# Seeking a Better Nanobody Fit to a Bacterial Transcriptional Regulator

The target, a bacterial transcriptional regulator: MALFGASTEYILHSLLWLVENPEPVSSLDLAELQNIPAAFVAKQLPKLEKAGILKACEGLRGGYRLARPPEAINVLDVVDAVEGRKTLFNCQEIRGRCALFQDNPPEWASRGVCSIHGVMLRAEQAMRHELSQTSLADLVQSVRDKSPPPFLGEARSWFEERAQTRRTAQVRKRRQRDNQSIHPPQGKTNNA

The starting nanobody: DVQLVESGGGSVQAGGSLRLSCAASGRTSDILMIAWFRQAPGKEREFVVAINWKKGRASYADSVKGRFTISVDNAKDTVYLQMNSLKPEDTAVYYCAAVLPGTSFASSDAYWGLGTQVTVSS

Predicted structure:
Amino acid sequence: MALFGASTEYILHSLLWLVENPEPVSSLDLAELQNIPAAFVAKQLPKLEKAGILKACEGLRGGYRLARPPEAINVLDVVDAVEGRKTLFNCQEIRGRCALFQDNPPEWASRGVCSIHGVMLRAEQAMRHELSQTSLADLVQSVRDKSPPPFLGEARSWFEERAQTRRTAQVRKRRQRDNQSIHPPQGKTNNA
Amino acid sequence: DVQLVESGGGSVQAGGSLRLSCAASGRTSDILMIAWFRQAPGKEREFVVAINWKKGRASYADSVKGRFTISVDNAKDTVYLQMNSLKPEDTAVYYCAAVLPGTSFASSDAYWGLGTQVTVSS
Repeated sequence: MALFGASTEYILHSLLWLVENPEPVSSLDLAELQNIPAAFVAKQLPKLEKAGILKACEGLRGGYRLARPPEAINVLDVVDAVEGRKTLFNCQEIRGRCALFQDNPPEWASRGVCSIHGVMLRAEQAMRHELSQTSLADLVQSVRDKSPPPFLGEARSWFEERAQTRRTAQVRKRRQRDNQSIHPPQGKTNNA
Repeated sequence: DVQLVESGGGSVQAGGSLRLSCAASGRTSDILMIAWFRQAPGKEREFVVAINWKKGRASYADSVKGRFTISVDNAKDTVYLQMNSLKPEDTAVYYCAAVLPGTSFASSDAYWGLGTQVTVSS
């Protein structure tokens, strides 16, 4: 079983697309481009807004965009927002409970952090250290180095077409509603 | 463990300038990035600018590009934010924040100063 769930993978990929697209992108479009569940993406993006990674934008061109430059968002930012800040190891300090000590633990048993706890803490710290060294800008640059140049333009055009289609449909729907709103003259309201 | 102390806040007329300082102490050699955030009354805290501690590369929010300049004095472990052409919309408490290996700005593990008030009168 993977230590990080699909949430982390899907959201990191979604953020890479947002780095490459200066206009806000809807959660639905992010999900459809990547062929992942739309309800899942929609559930995760507000967590990133609350963490100050994304900013929600309203209106016909609504969606999400980055709230900080990609250089100021590291992978650990994203992991913490999606998974929550968790300790990987909770020490029970059982070395001090040893029956052989009879309530009088020796100095070596209480000195510092126990060896097992120390190993686990260092493993957690190493993982967090590594995740904090890589920014979204670094990840995007790695993708650019591997992908053909037209690929980014194709994705950007795809988002733009979908945003335009939604905007055109909303304008048409509003015009139809306004045209159907026939308000014959009402009787006068007494102005008291 | 890093401690951050902001200074240089105050009141100024629109179009004026202020210079904020963020003095860092403790494990300053481990700092990856220092950033300024600001929070106006009734609004969410928002990003202003960040600087890579070692490389000196800065990244600015769009709302402050061309008006604000960040710099680092590594001899004093101090970050400066020069704020020019100030607008009433820049009124906020300005916070300095640092991330070290294993921390992030999104987590409670980031190191934050207590903030300094900047007030820009129209």

The site spans target helices and loops. The nanobody's CDR3 loop meets target L76, D77, D80, R85, R128, H129 and S132. Its CDR1 touches target A72, S132 and Q133, while its framework and CDR2 cover target R68, P69 and A72.

All structures and binding effects here are computed with a model, not measured. Numbering is sequential along each chain, not by an antibody scheme. Replacements are always in the nanobody, and each variant is compared with the parent sequence, the best design so far.

## 1. G102N

What happens when G102N adds an amide side chain to CDR3?

Predicted affinity falls. The glycine backbone hydrogen-bonds to target R128 and S132, but the variant cannot be placed reliably, leaving the cause unclear.

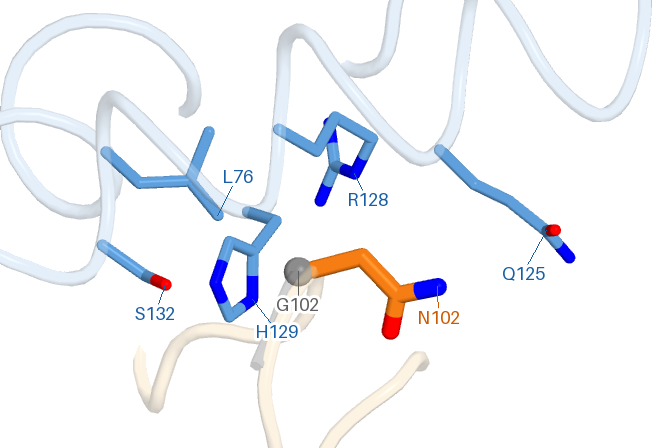
G102N near target R128 and S132, with the old residue gray, the new orange and the target blue. Here and below, any dashes link polar atoms that lie close in one sampled model; the discussion ignores those that don't recur across predictions.

## 2. S59N

How does S59N fare in CDR2?

It lowers predicted affinity. Serine rests against target P69, where a larger amide may fit poorly, although no dependable binding geometry emerges to confirm this.

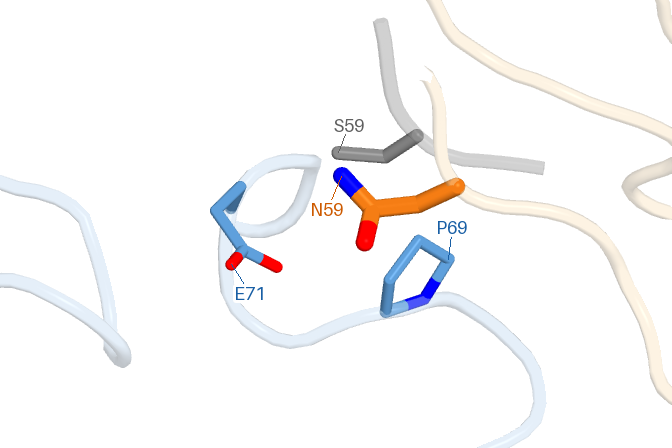
S59N beside target P69 and E71.

## 3. S107T

Does the extra methyl group of S107T matter in CDR3?

Predicted affinity hardly moves, so the parent sequence stays. Serine's faint contacts with target D80 and R128 disappear, as do nanobody S104's hydrogen bond to target D80 and nanobody A106's packing against target D77, apparently at little net cost.

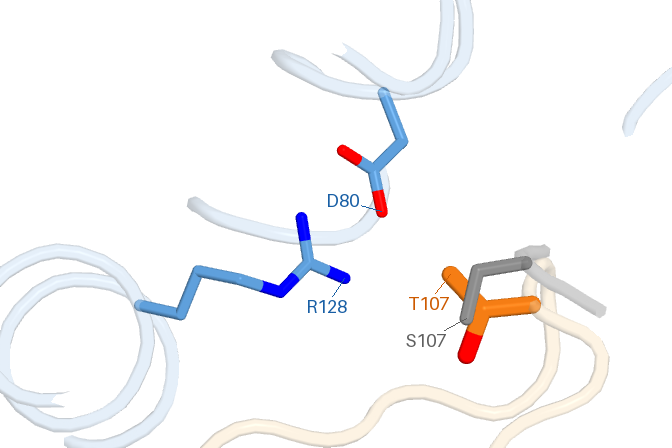
S107T near target D80 and R128.

## 4. A58G/S107G

What follows when A58G/S107G puts glycines into CDR2 and CDR3?

Predicted affinity rises sharply, and this becomes the parent sequence. Position 58 has no lasting target contact either way, while position 107 now grazes target D80 and R85 instead of D80 and R128.

Nanobody D62 gains a salt bridge to target R65, although nanobody F37 leaves target R68 and nanobody D109 approaches the like-charged target D80. Glycine's flexibility may let the loops settle differently, but neither replacement can take sole credit.

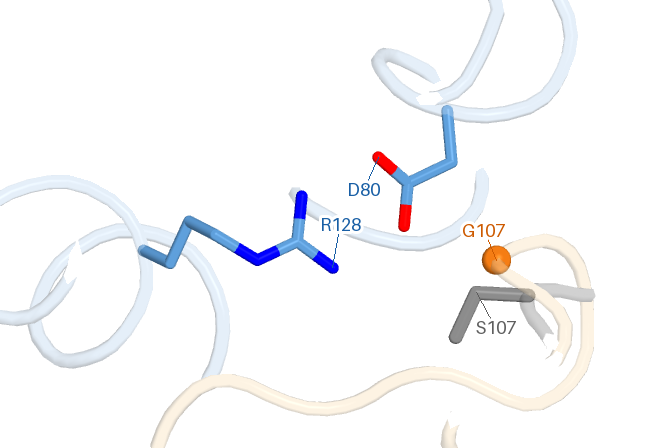
S107G near target D80 and R128.

## 5. L32I/M33F

How does CDR1 respond to L32I/M33F?

Predicted affinity falls steeply. Leucine's packing against target S132 becomes a light touch on S132 and Q133. Methionine lay against target A72, whereas phenylalanine meets target E71. A rigid ring may suit this spot poorly, but either replacement could be responsible.

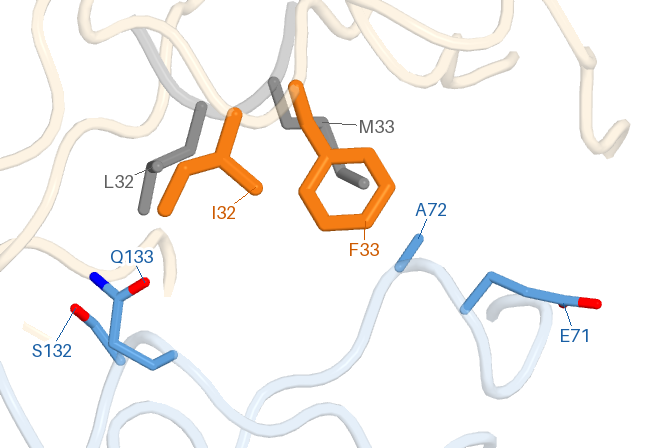
L32I/M33F with target E71, A72, S132 and Q133.

## 6. G107L

What does a hydrophobic side chain do in G107L?

A large fall in predicted affinity results. Glycine lightly touches target D80 and R85, while the variant finds no convincing placement. Leucine may crowd this charged patch or restrict the loop.

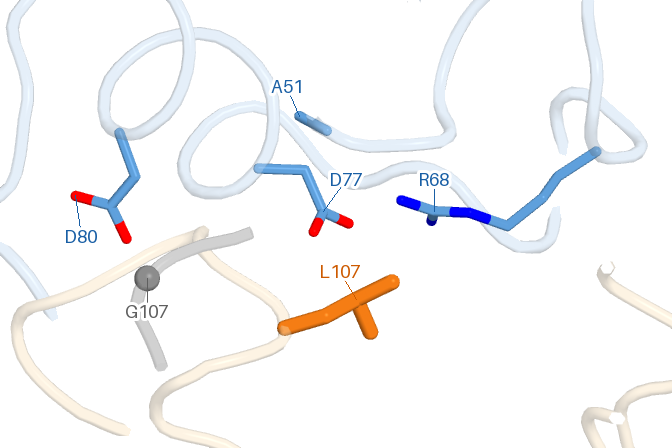
G107L overlaid on the parent's pose, near target A51, R68, D77 and D80.

## 7. P101V

What if P101V removes the proline ring from CDR3?

Predicted affinity rises, and the replacement is kept. Valine lies against target H129 just as proline did, and nanobody F105 loses its packing against target R68. These contacts do not explain the gain; a freer backbone might.

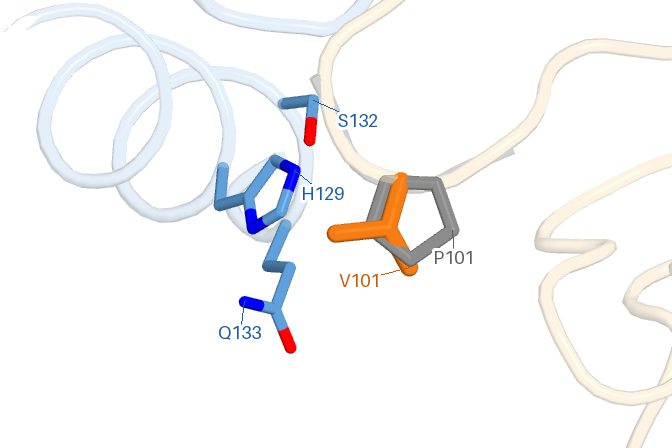
P101V beside target H129, S132 and Q133.

## 8. S108G

How does trimming a CDR3 serine through S108G play out?

Predicted affinity rises, giving a new parent sequence. Neither residue holds a steady contact with the target, so the benefit is probably indirect, perhaps through easier bending of the loop.

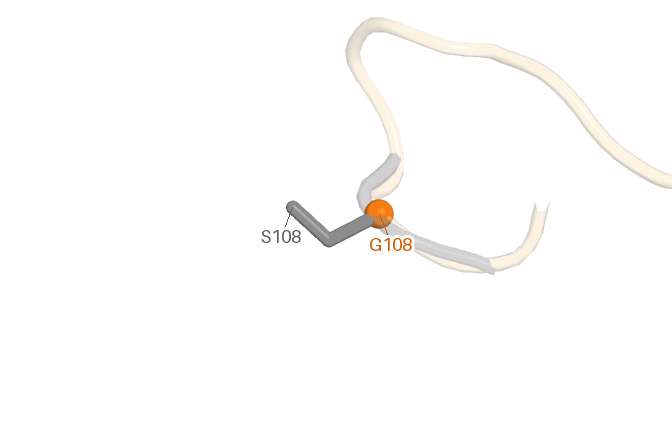
S108G, with no target residue close enough to show.

## 9. G102Y

What does an aromatic ring bring in G102Y?

Predicted affinity is about level, and glycine stays. Tyrosine leans on target Q125 and keeps the backbone hydrogen bond to target R128. Target S132 now bonds to the backbone of nanobody V101 instead of position 102 and loses its packing with nanobody L32. Gains and losses may cancel, and size alone cannot explain the earlier asparagine result.

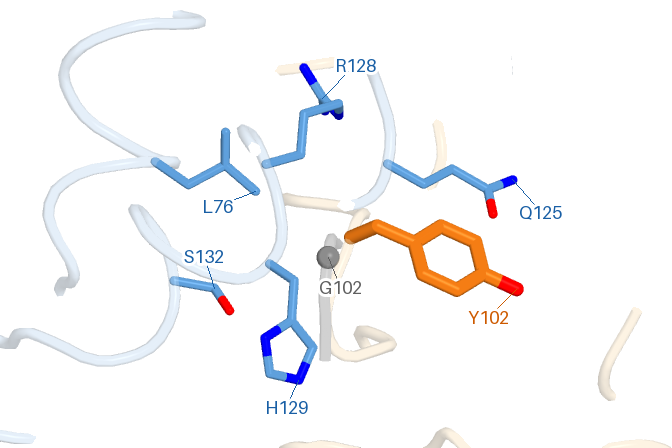
G102Y among target Q125, R128 and S132.

## 10. T103S/G107S

Where does T103S/G107S, with two new CDR3 serines, lead?

It brings predicted affinity down. Position 103 still brushes target N74, L76, R128 and S132. In the current parent, nanobody G107 makes a backbone hydrogen bond to target D80, which serine exchanges for packing.

Nanobody A106 loses its backbone bond to target D77, and nanobody D109 loses its salt bridge to target R128, though it also escapes target D80's like charge. The loop seems to shift, but the two replacements' effects cannot be separated.

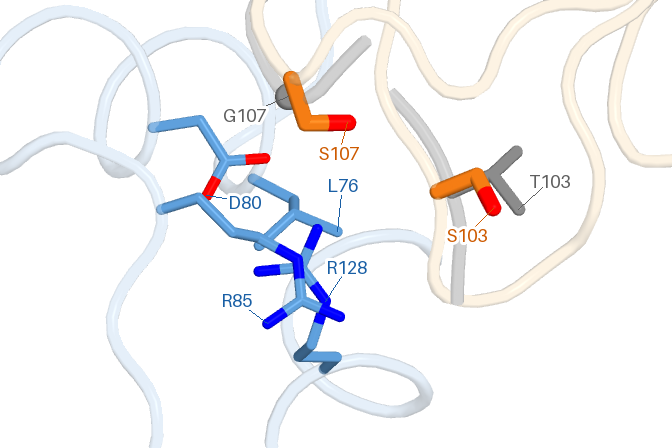
T103S/G107S with target L76, D80, R85 and R128.

## 11. T103I

What if T103I exchanges a hydroxyl for more hydrocarbon?

Predicted affinity falls a long way. Threonine's light contacts include target L76 and R128, but the variant has no trustworthy arrangement to compare. Added bulk or lost polarity could be the cause.

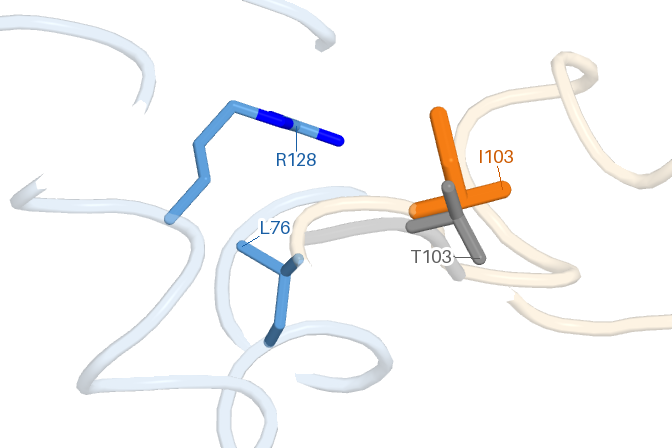
T103I near target L76 and R128.

## 12. L32I/F105I

How do the isoleucines of L32I/F105I perform in CDR1 and CDR3?

They leave predicted affinity essentially unchanged and are not kept. Position 32 still meets target S132. Position 105 retains its backbone bond to target D77 and adds packing against target R68, while nanobody A106 slips away from target D80 and A81. Tolerance of L32I here hints, without proof, that M33F drove the fall in variant 5.

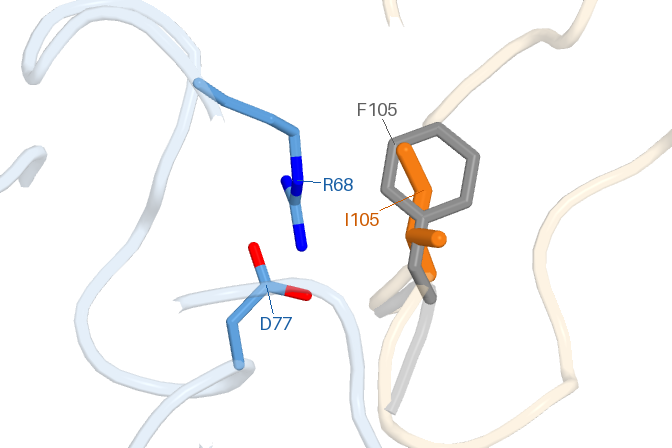
F105I beside target R68 and D77.

## 13. T103L

Does leucine's different branching matter in T103L?

Predicted affinity again falls sharply. Leucine keeps threonine's glancing contacts, but nanobody A106 loses its backbone bond to target D77. Together with T103I, this suggests that larger nonpolar residues here disturb how CDR3 sits.

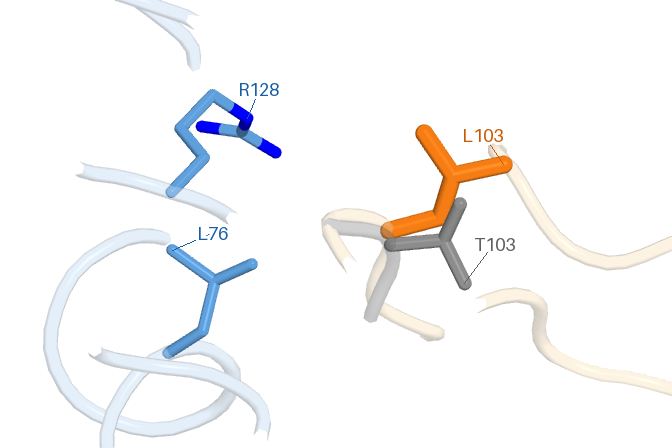
T103L near target L76 and R128.

## 14. G107H

What comes of a polar ring in G107H?

The fall in predicted affinity is large. Histidine touches target D80 and hydrogen-bonds to its backbone, replacing glycine's bond. However, nanobody A106 loses its backbone bond to target D77 and its packing against target D77 and D80. The new contact appears to cost its neighbor more than it adds.

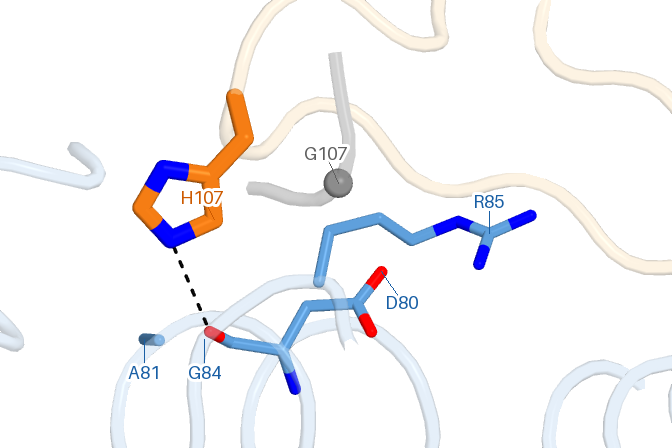
G107H with target D80, A81, G84 and R85.

## 15. S104T/G107L

How does S104T/G107L, enlarging two CDR3 residues, compare?

Predicted affinity falls far below the parent's. Threonine keeps serine's packing against target L76 and D77 but not its hydrogen bond to target D80. Leucine forfeits glycine's bond to that aspartate, and nanobody A106 disengages from target D77 and D80. G107L was damaging alone in an earlier parent, so S104T's share is uncertain.

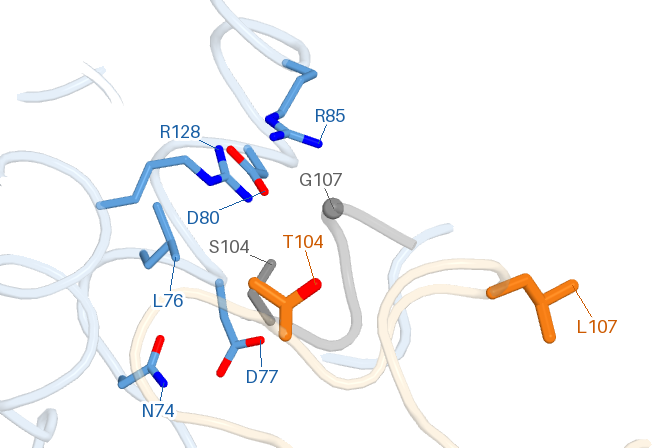
S104T/G107L near target L76, D77, D80 and R85.

## 16. I34V

What does shortening a CDR1 side chain with I34V do?

Predicted affinity holds roughly steady, and the parent sequence stands. Neither residue makes a persistent target contact, consistent with the lack of effect.

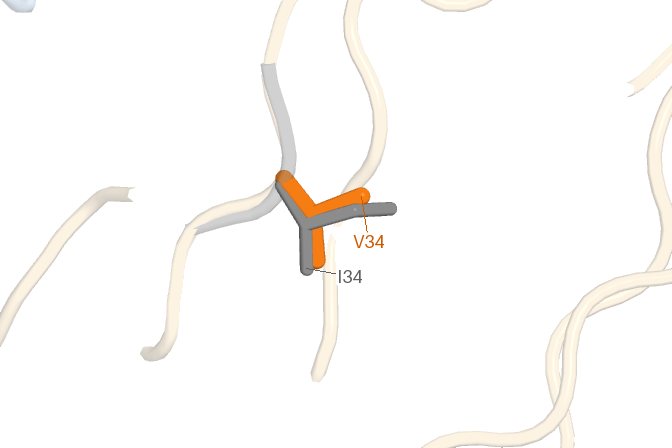
I34V, with no target residue near enough to draw.

## 17. V99I/A106N

What is the effect of V99I/A106N in CDR3?

Predicted affinity falls heavily. Position 99 skims target N74 as before. Asparagine reaches target A51 but gives up alanine's backbone bond to target D77 and its fit against target D77, D80 and A81. This points toward A106N, although no variant isolates it.

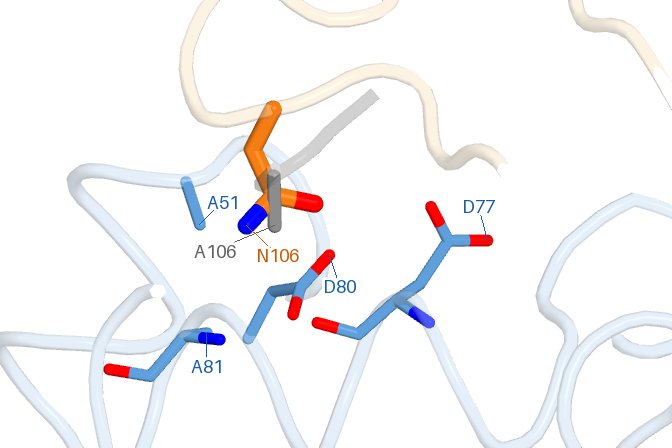
A106N among target A51, D77, D80 and A81.

## What the target favors

The best design carries A58G/P101V/S107G/S108G, with a confidently modelled interface and predicted affinity far above the start.

Its sequence: DVQLVESGGGSVQAGGSLRLSCAASGRTSDILMIAWFRQAPGKEREFVVAINWKKGRGSYADSVKGRFTISVDNAKDTVYLQMNSLKPEDTAVYYCAAVLVGTSFAGGDAYWGLGTQVTVSS

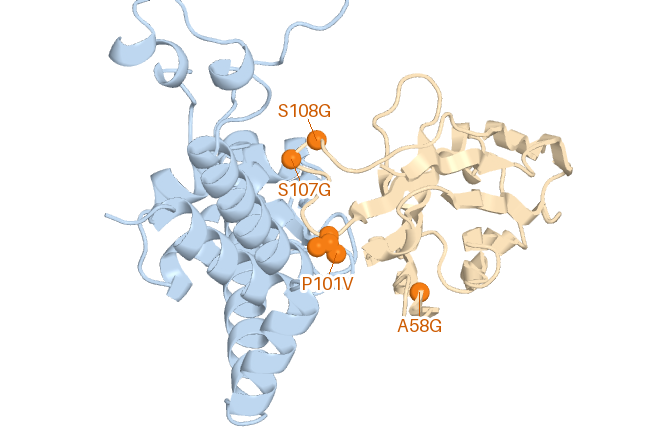
The final complex, with the target pale blue, the nanobody pale orange and changed side chains as orange spheres.

The predictions favor a CDR3 that brings its backbone close to the target. Nanobody G102 bonds this way to target R128 and S132, nanobody F105 and A106 to target D77, and nanobody G107 to target D80. Small residues appear to suit this approach: serine at 104 for another bond to target D80, alanine at 106 for close packing, and glycines at 107 and 108. Valine is preferred to proline at 101, against target H129, and the acidic nanobody D109 pairs with target R85 and R128.

Around that loop, the modelled interface retains aromatic nanobody F37 and F47 against target R68, small nanobody S59 against target P69, and aliphatic nanobody L32 and M33 against target S132 and A72, respectively.

In the nanobody, the predictions disfavor leucine or histidine at 107, leucine or isoleucine for threonine at 103, and asparagine at 59 or 102. M33F and A106N are suspect on paired evidence only. Above all, they favor preserving the backbone bond from nanobody A106 to target D77, since every variant seen to lose it has lower predicted affinity.